Student: How does a binder grip a site made largely of alanine, glycine, proline and serine? Apart from a few larger hydrophobic and polar side chains, there is little to hold but backbone. The target is a CBS domain-containing protein from Micromonosporaceae, or possibly one domain of it, and the binder is a nanobody.

Target: MRASDLPGGVTAAARIVGVSLGHRTLAEADHWIQELAPAPVLACTHLVPAPFPHVAISLLTPATFDTEPELRVAADLAAAGPAGRAVRFPGSSRLIGALTVSEILQRSSIARVEVLGSGPADPATIVETDDFVRPQFRSGELVLVTTPAAGGRLVPFERRDPTPCCASH

Starting nanobody: QVQLQESGGGLVQAGGSLRLSCAASGSLSGIIIIGWYRQAPGKLRELVAAIILRDYINYADSVKGRFTISRDNAKNTVYLQMNSLKAEDTAVYYCNALLDRDERTYDYWGQGTQVTVSS

Tutor: In general, such a surface offers close packing and backbone hydrogen bonds. Every structure and binding outcome here is a computed prediction, with no experimental measurement behind it. Numbering runs sequentially along each chain, not by an antibody scheme. Each step mutates the working design, meaning the best nanobody so far.

Student: The first step changes D to F at position 55 in CDR2 and E to D at 103 in CDR3. D55 has no steady contact, and E103 grazes target G81 and P82. Does this variant outperform the start?

Tutor: No, it is predicted to underperform, so the start stays. F55 rests against target R107, S108 and S109, while D103 remains peripheral. The pose shifts too, and neither mutation can be blamed alone.

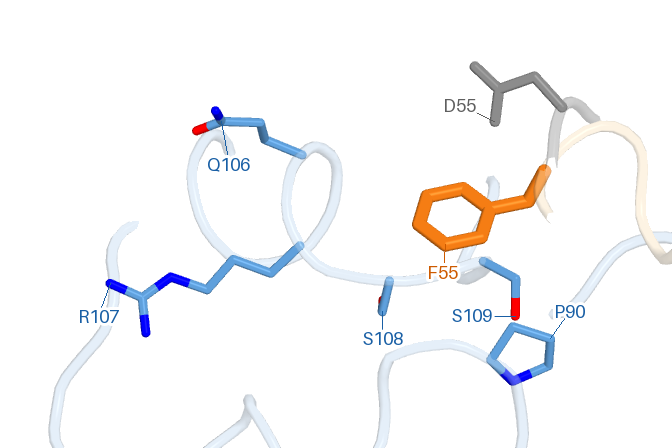
D to F at position 55 near target P90 and Q106 to S109, with the old side chain gray, the new one orange and target residues blue. The close-ups each come from a single predicted structure, whose polar contacts are dashed; a bond that most other predictions lack is treated as absent in the text.

Student: Next come D to F at 55, Y to S at 56, N to R at 96 and D to V at 102. Of the old residues, only Y56 has steady contacts, with target V41 and P90. Does this raise, lower or preserve binding?

Tutor: It raises predicted binding, and all four mutations enter the working design. F55 covers target P90 and R107 to S109, and R96 hydrogen-bonds to the backbone of target A14. S56 and V102 make only light contact. Binder D100 gains packing against target F137, while binder Y37 and R54 lose their hydrogen bonds to target backbone. The new contacts plausibly outweigh the losses, but the credit belongs to the set.

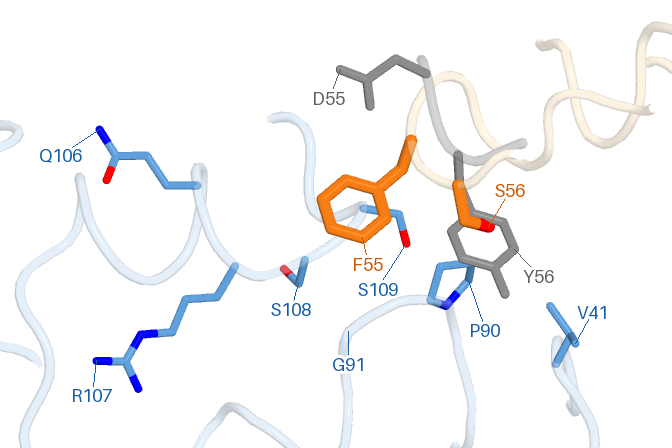
D to F at 55 and Y to S at 56, near target V41, P90 and R107 to S109.

Student: Take F to M at 55 with T to V at 105. F55 covers that P90 patch, and T105 in CDR3 shares a backbone hydrogen bond with target A80. Is the binder weaker?

Tutor: Yes, it is predicted to be weaker. M55 reaches the same residues, but V105 lacks the hydrogen bond, and binder D100 stops packing against target A83. Added contacts from binder L53 and S56 apparently fail to compensate, though either mutation could be responsible.

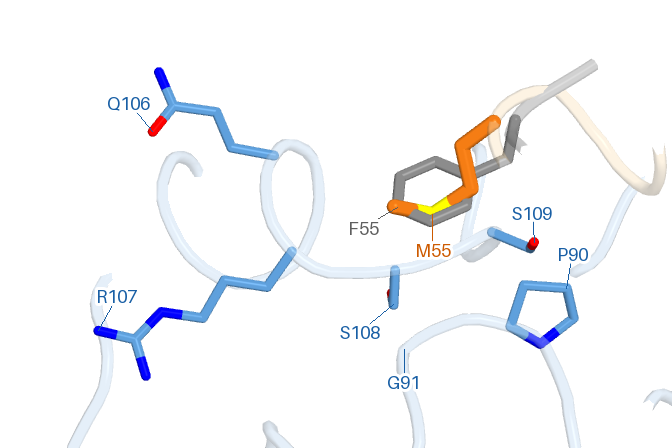
F to M at 55, beside target P90 and R107 to S109.

Student: Does R to W at 101 beat the working design? This CDR3 arginine only brushes target P82.

Tutor: No, its modelled binding falls short. W101 finds no steady partner, so it may expose a large ring where a charged side chain is more comfortable in water.

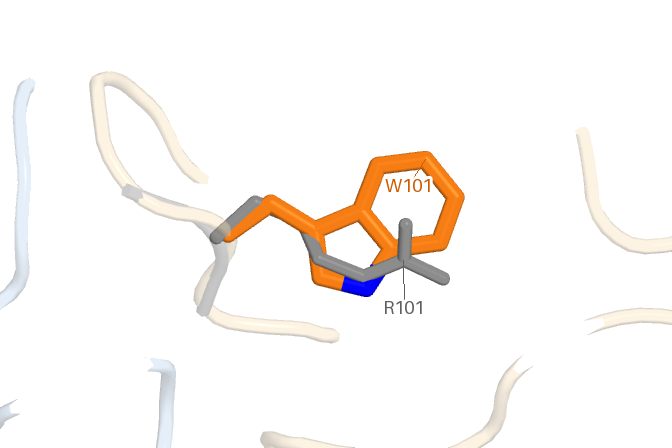
R to W at 101, with no target residue close enough to be drawn.

Student: What does I to P at 32 do to binding? This CDR1 isoleucine lightly touches target L42 and L60.

Tutor: It lowers predicted binding sharply, leaving no reliable pose. Proline restricts the backbone and removes its amide hydrogen, so it may distort the loop beside binder I33, which contacts target L60.

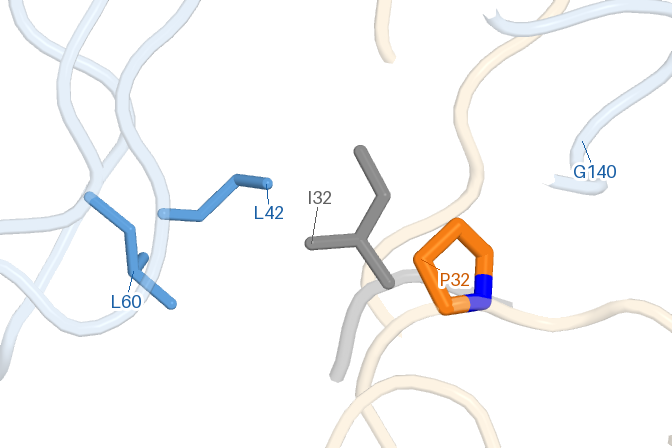
I to P at 32, near target L42, L60 and G140.

Student: Would F to E at 55 weaken the binder? It replaces the ring lying on target P90 and R107 to S109.

Tutor: Yes, it is predicted to be far weaker, and the complex becomes uncertain. Target R107 might look like a partner for glutamate, but this patch seems to reward broad nonpolar contact, and burying a charge is costly.

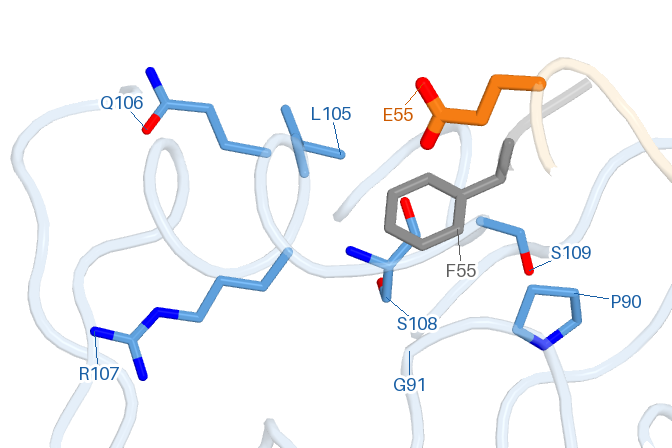
F to E at 55, beside target P90 and L105 to S109.

Student: I52 in CDR2 sits against target V41. Does I to L at 52 outperform the working design?

Tutor: No, it underperforms in the prediction. L52 only skims target V41, L60 and P90. The two side chains are the same size, so moving the branch probably loosens the fit.

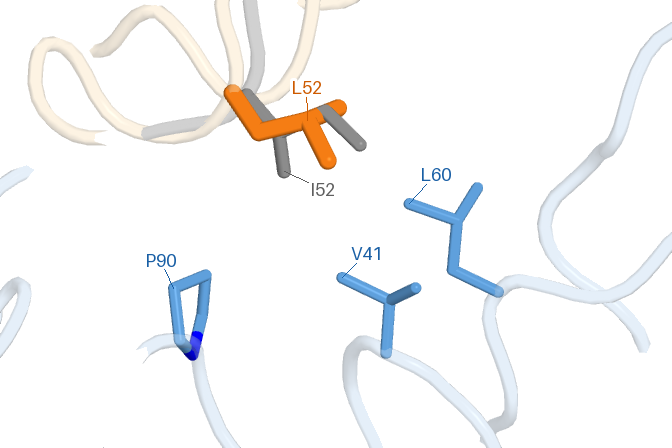
I to L at 52, near target V41, L60 and P90.

Student: This step combines L to D at 53, F to W at 55, D to G at 100 and R to W at 101. L53 contacts target P90, S109 and F137, F55 covers its patch, and R101 grazes target P82. D100 meets target A83, F137 and G140, hydrogen-bonding to the A83 backbone. Which way does binding go?

Tutor: Predicted binding drops steeply, with no dependable pose to inspect. Placing a charge at the largely hydrophobic contact of position 53 is one suspect, and W101 is already unfavorable alone, but the contributions cannot be separated.

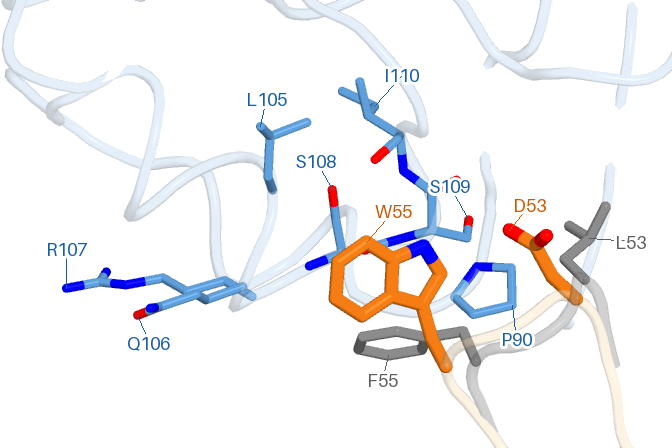
F to W at 55 and L to D at 53, laid onto the earlier pose near target P90 and L105 to I110.

Student: Does I to T at 32 make a weaker binder, given how lightly I32 touches target L42 and L60?

Tutor: Yes, much weaker by prediction. T32 actually packs against target L60, and binder L53 gains target L42, but binder D100 loses its packing with target F137 and G140. Together with the proline result, this suggests that isoleucine supports the arrangement of the binding loops.

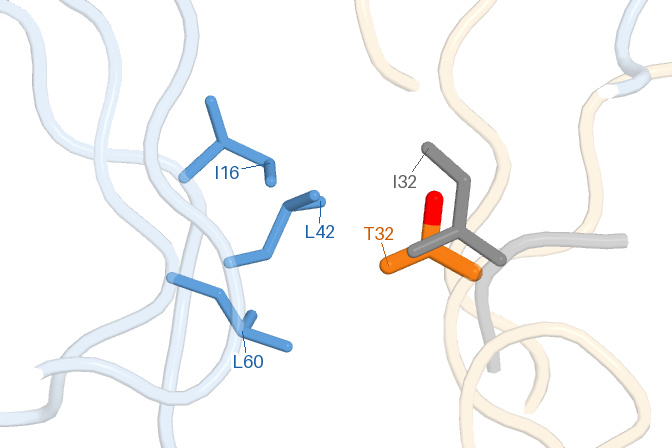
I to T at 32, near target I16, L42 and L60.

Student: Now consider I to F at 33 and R to T at 96. I33 leans on target L60, and R96 bonds to the target A14 backbone. Does the pair do better?

Tutor: No, computed binding is far worse, and no trustworthy pose emerges. Phenylalanine may crowd target L60, and threonine is probably too short for arginine's hydrogen bond. Either could account for it.

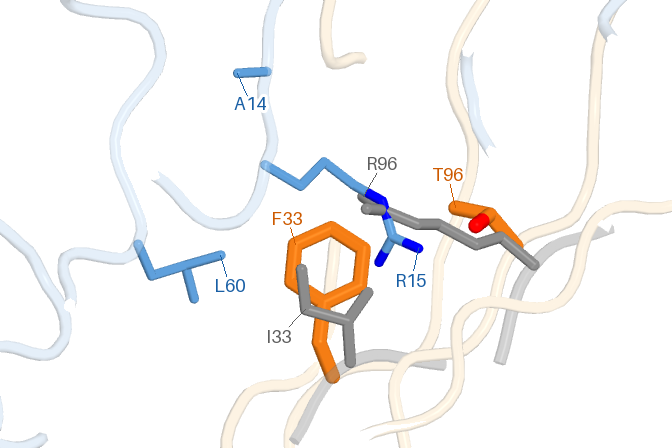
I to F at 33 and R to T at 96, near target A14, R15 and L60.

Student: How about I to Y at 52 with F to L at 55, replacing the contacts on target V41 and the P90 patch? Does binding rise, fall or hold?

Tutor: It is predicted to fall. Y52 reaches target V41 and L60, and binder L53 and R54 gain hydrogen bonds to target S109. However, L55 keeps only target P90 and S108. Reduced coverage may be the cost, although tyrosine could also contribute.

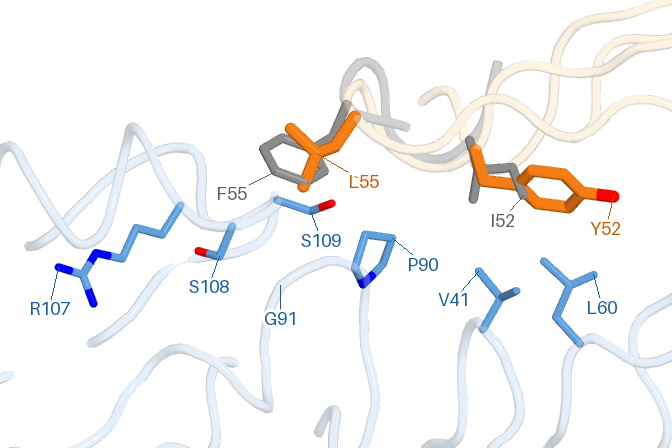
F to L at 55 and I to Y at 52, near target V41, L60, P90 and S108.

Student: Next are I to W at 32, I to M at 52, F to W at 55 and D to V at 100. In order, the old residues touch target L42 and L60 faintly, V41, the P90 patch, and A83, F137 and G140. Is this binder weaker?

Tutor: Yes, it is expected to be far weaker, and it cannot be placed with confidence. Two tryptophans may overfill the interface, but that is a guess with four simultaneous mutations.

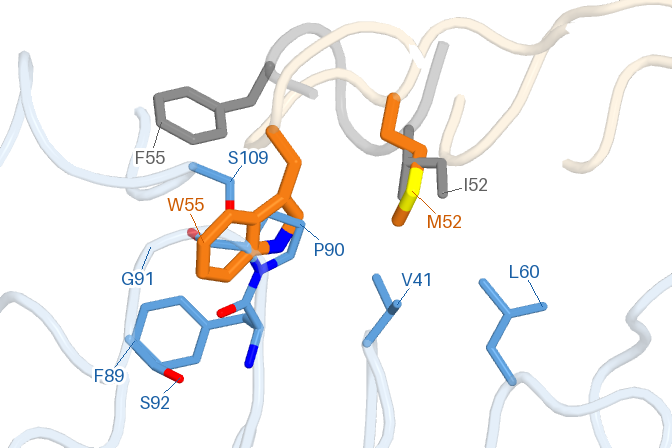
F to W at 55 and I to M at 52, laid onto the earlier pose near target V41, L60, P90 and S109.

Student: Does G to N at 30 with S to V at 56 improve on the working design? G30 just brushes target G140, as S56 does target P90.

Tutor: No, it is predicted to bind far less well, with no settled pose. Those faint contacts do not explain it. Perhaps CDR1 needs glycine's backbone freedom, or branched valine disturbs CDR2.

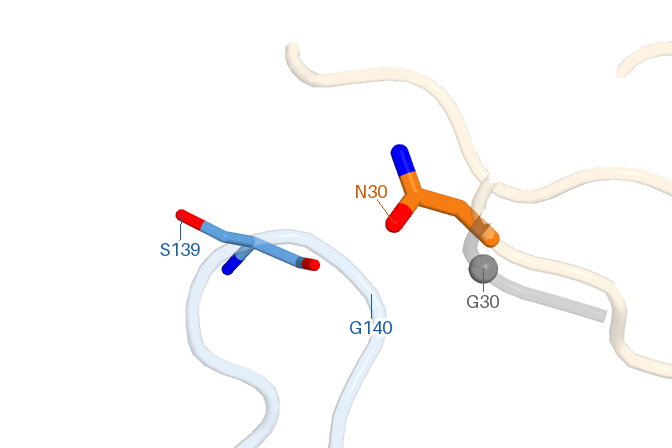
G to N at 30, near target S139 and G140.

Student: Here we have I to T at 33, L to F at 53, L to F at 98 and T to Y at 105. On the target, I33 meets L60, L53 meets P90, S109 and F137, L98 meets I16, and T105 bonds to A80. What happens to binding?

Tutor: Modelled binding is greatly lowered, and the new contacts cannot be read reliably. Three added rings may be too bulky, while threonine offers target L60 less nonpolar surface. No single cause is isolated.

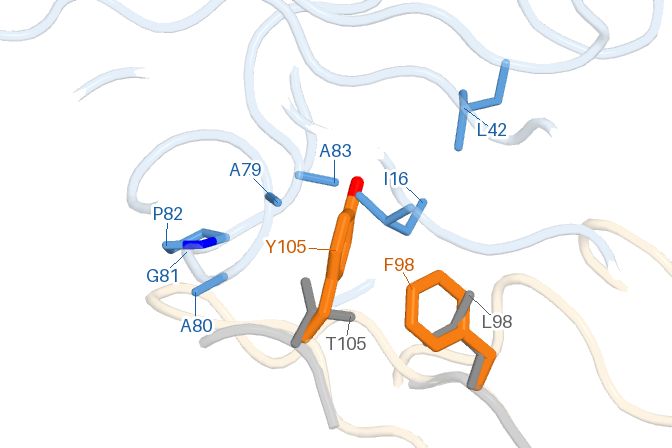
T to Y at 105 and L to F at 98, laid onto the earlier pose near target I16, L42 and A79 to A83.

Student: Do R to W at 96 and R to A at 104 weaken it? R96 has its bond to target A14, while R104 skims target A80 to P82.

Tutor: Yes, predicted binding is much weaker. W96 lies against target R15 without the hydrogen bond, and binder D100 loses target F137. Both replacements of R96 accompany large losses, suggesting its bond matters, though neither comes alone.

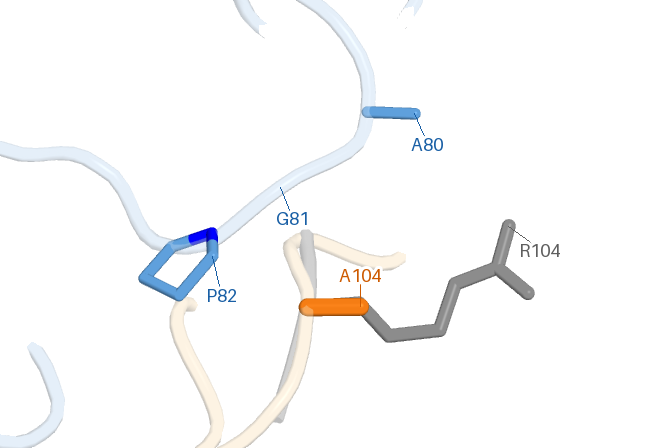
R to A at 104, near target A80, G81 and P82.

Student: The working design is still the one from step two. Does D to A at 100 outperform it? D100 bonds to the target A83 backbone and packs against A83, F137 and G140.

Tutor: Yes, it is predicted to outperform, and A100 is carried forward. It retains only the packing against target F137. Aspartate probably pays more to shed water than its hydrogen bond returns, a cost that a methyl group avoids. The earlier glycine and valine came with other mutations, so they do not test this idea.

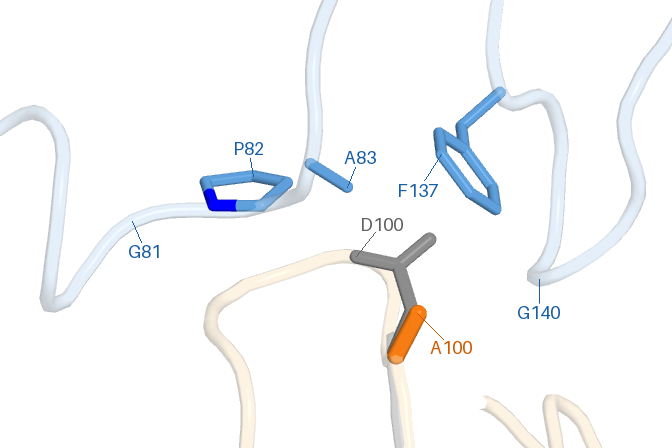
D to A at 100, near target A83, F137 and G140.

Student: On that design, take I to F at 31 and E to D at 103. I31 in CDR1 has no steady contact, and E103 grazes target G81 and P82. Is binding raised, lowered or preserved?

Tutor: Raised, in the prediction, so both are kept. F31 has no steady partner either, D103 brushes target A80 and P82, and binder L53 loses its packing with target S109. The contacts do not explain the gain.

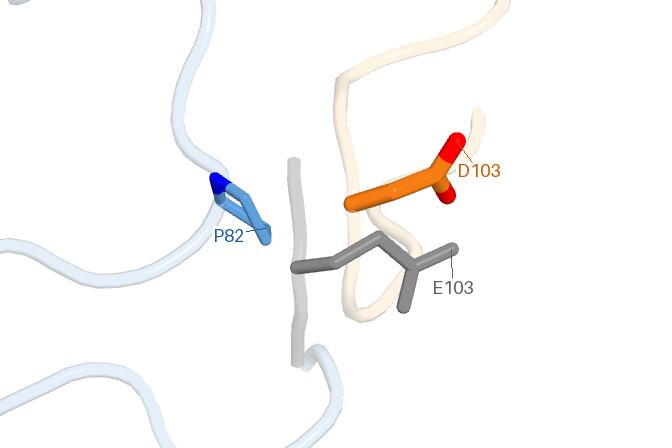
E to D at 103, near target P82.

Student: Which design comes out best overall?

Tutor: That one, predicted to bind far better than the start, with a confidently modelled interface. It carries F31, F55, S56, R96, A100, V102 and D103.

Final nanobody: QVQLQESGGGLVQAGGSLRLSCAASGSLSGFIIIGWYRQAPGKLRELVAAIILRFSINYADSVKGRFTISRDNAKNTVYLQMNSLKAEDTAVYYCRALLARVDRTYDYWGQGTQVTVSS

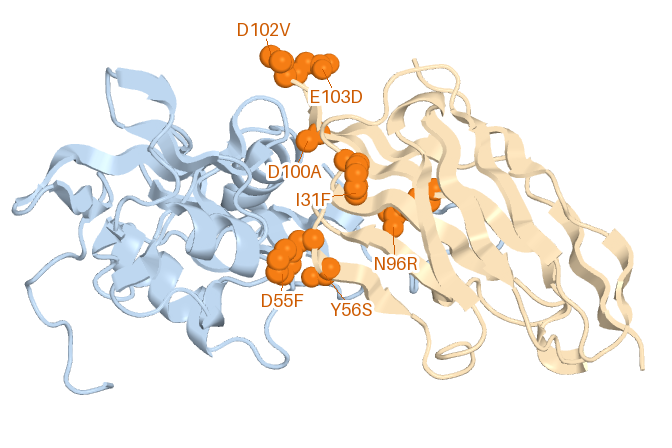
The final complex, with the target pale blue, the binder pale orange and side chains that differ from the start as orange spheres.

Student: So what does this target want from a binder?

Tutor: The predictions favor closely fitted hydrophobic side chains: I33 on target L60, I52 on target V41, L53 among target L42, P90 and F137, and L98 on target I16. Binder framework residues Y37 and W109 rest on target A13. Among the variants tried, the predictions prefer phenylalanine at 55, across target P90 and R107 to S109, and arginine at 96, reaching the target A14 backbone. Position 100 favors small, neutral alanine, which sits against target G140 in the final complex.

They argue against a negative charge at 55 or 100 and, less certainly, against adding several bulky rings at once. They also favor keeping binder I32, since even a residue with little direct contact can be costly to replace.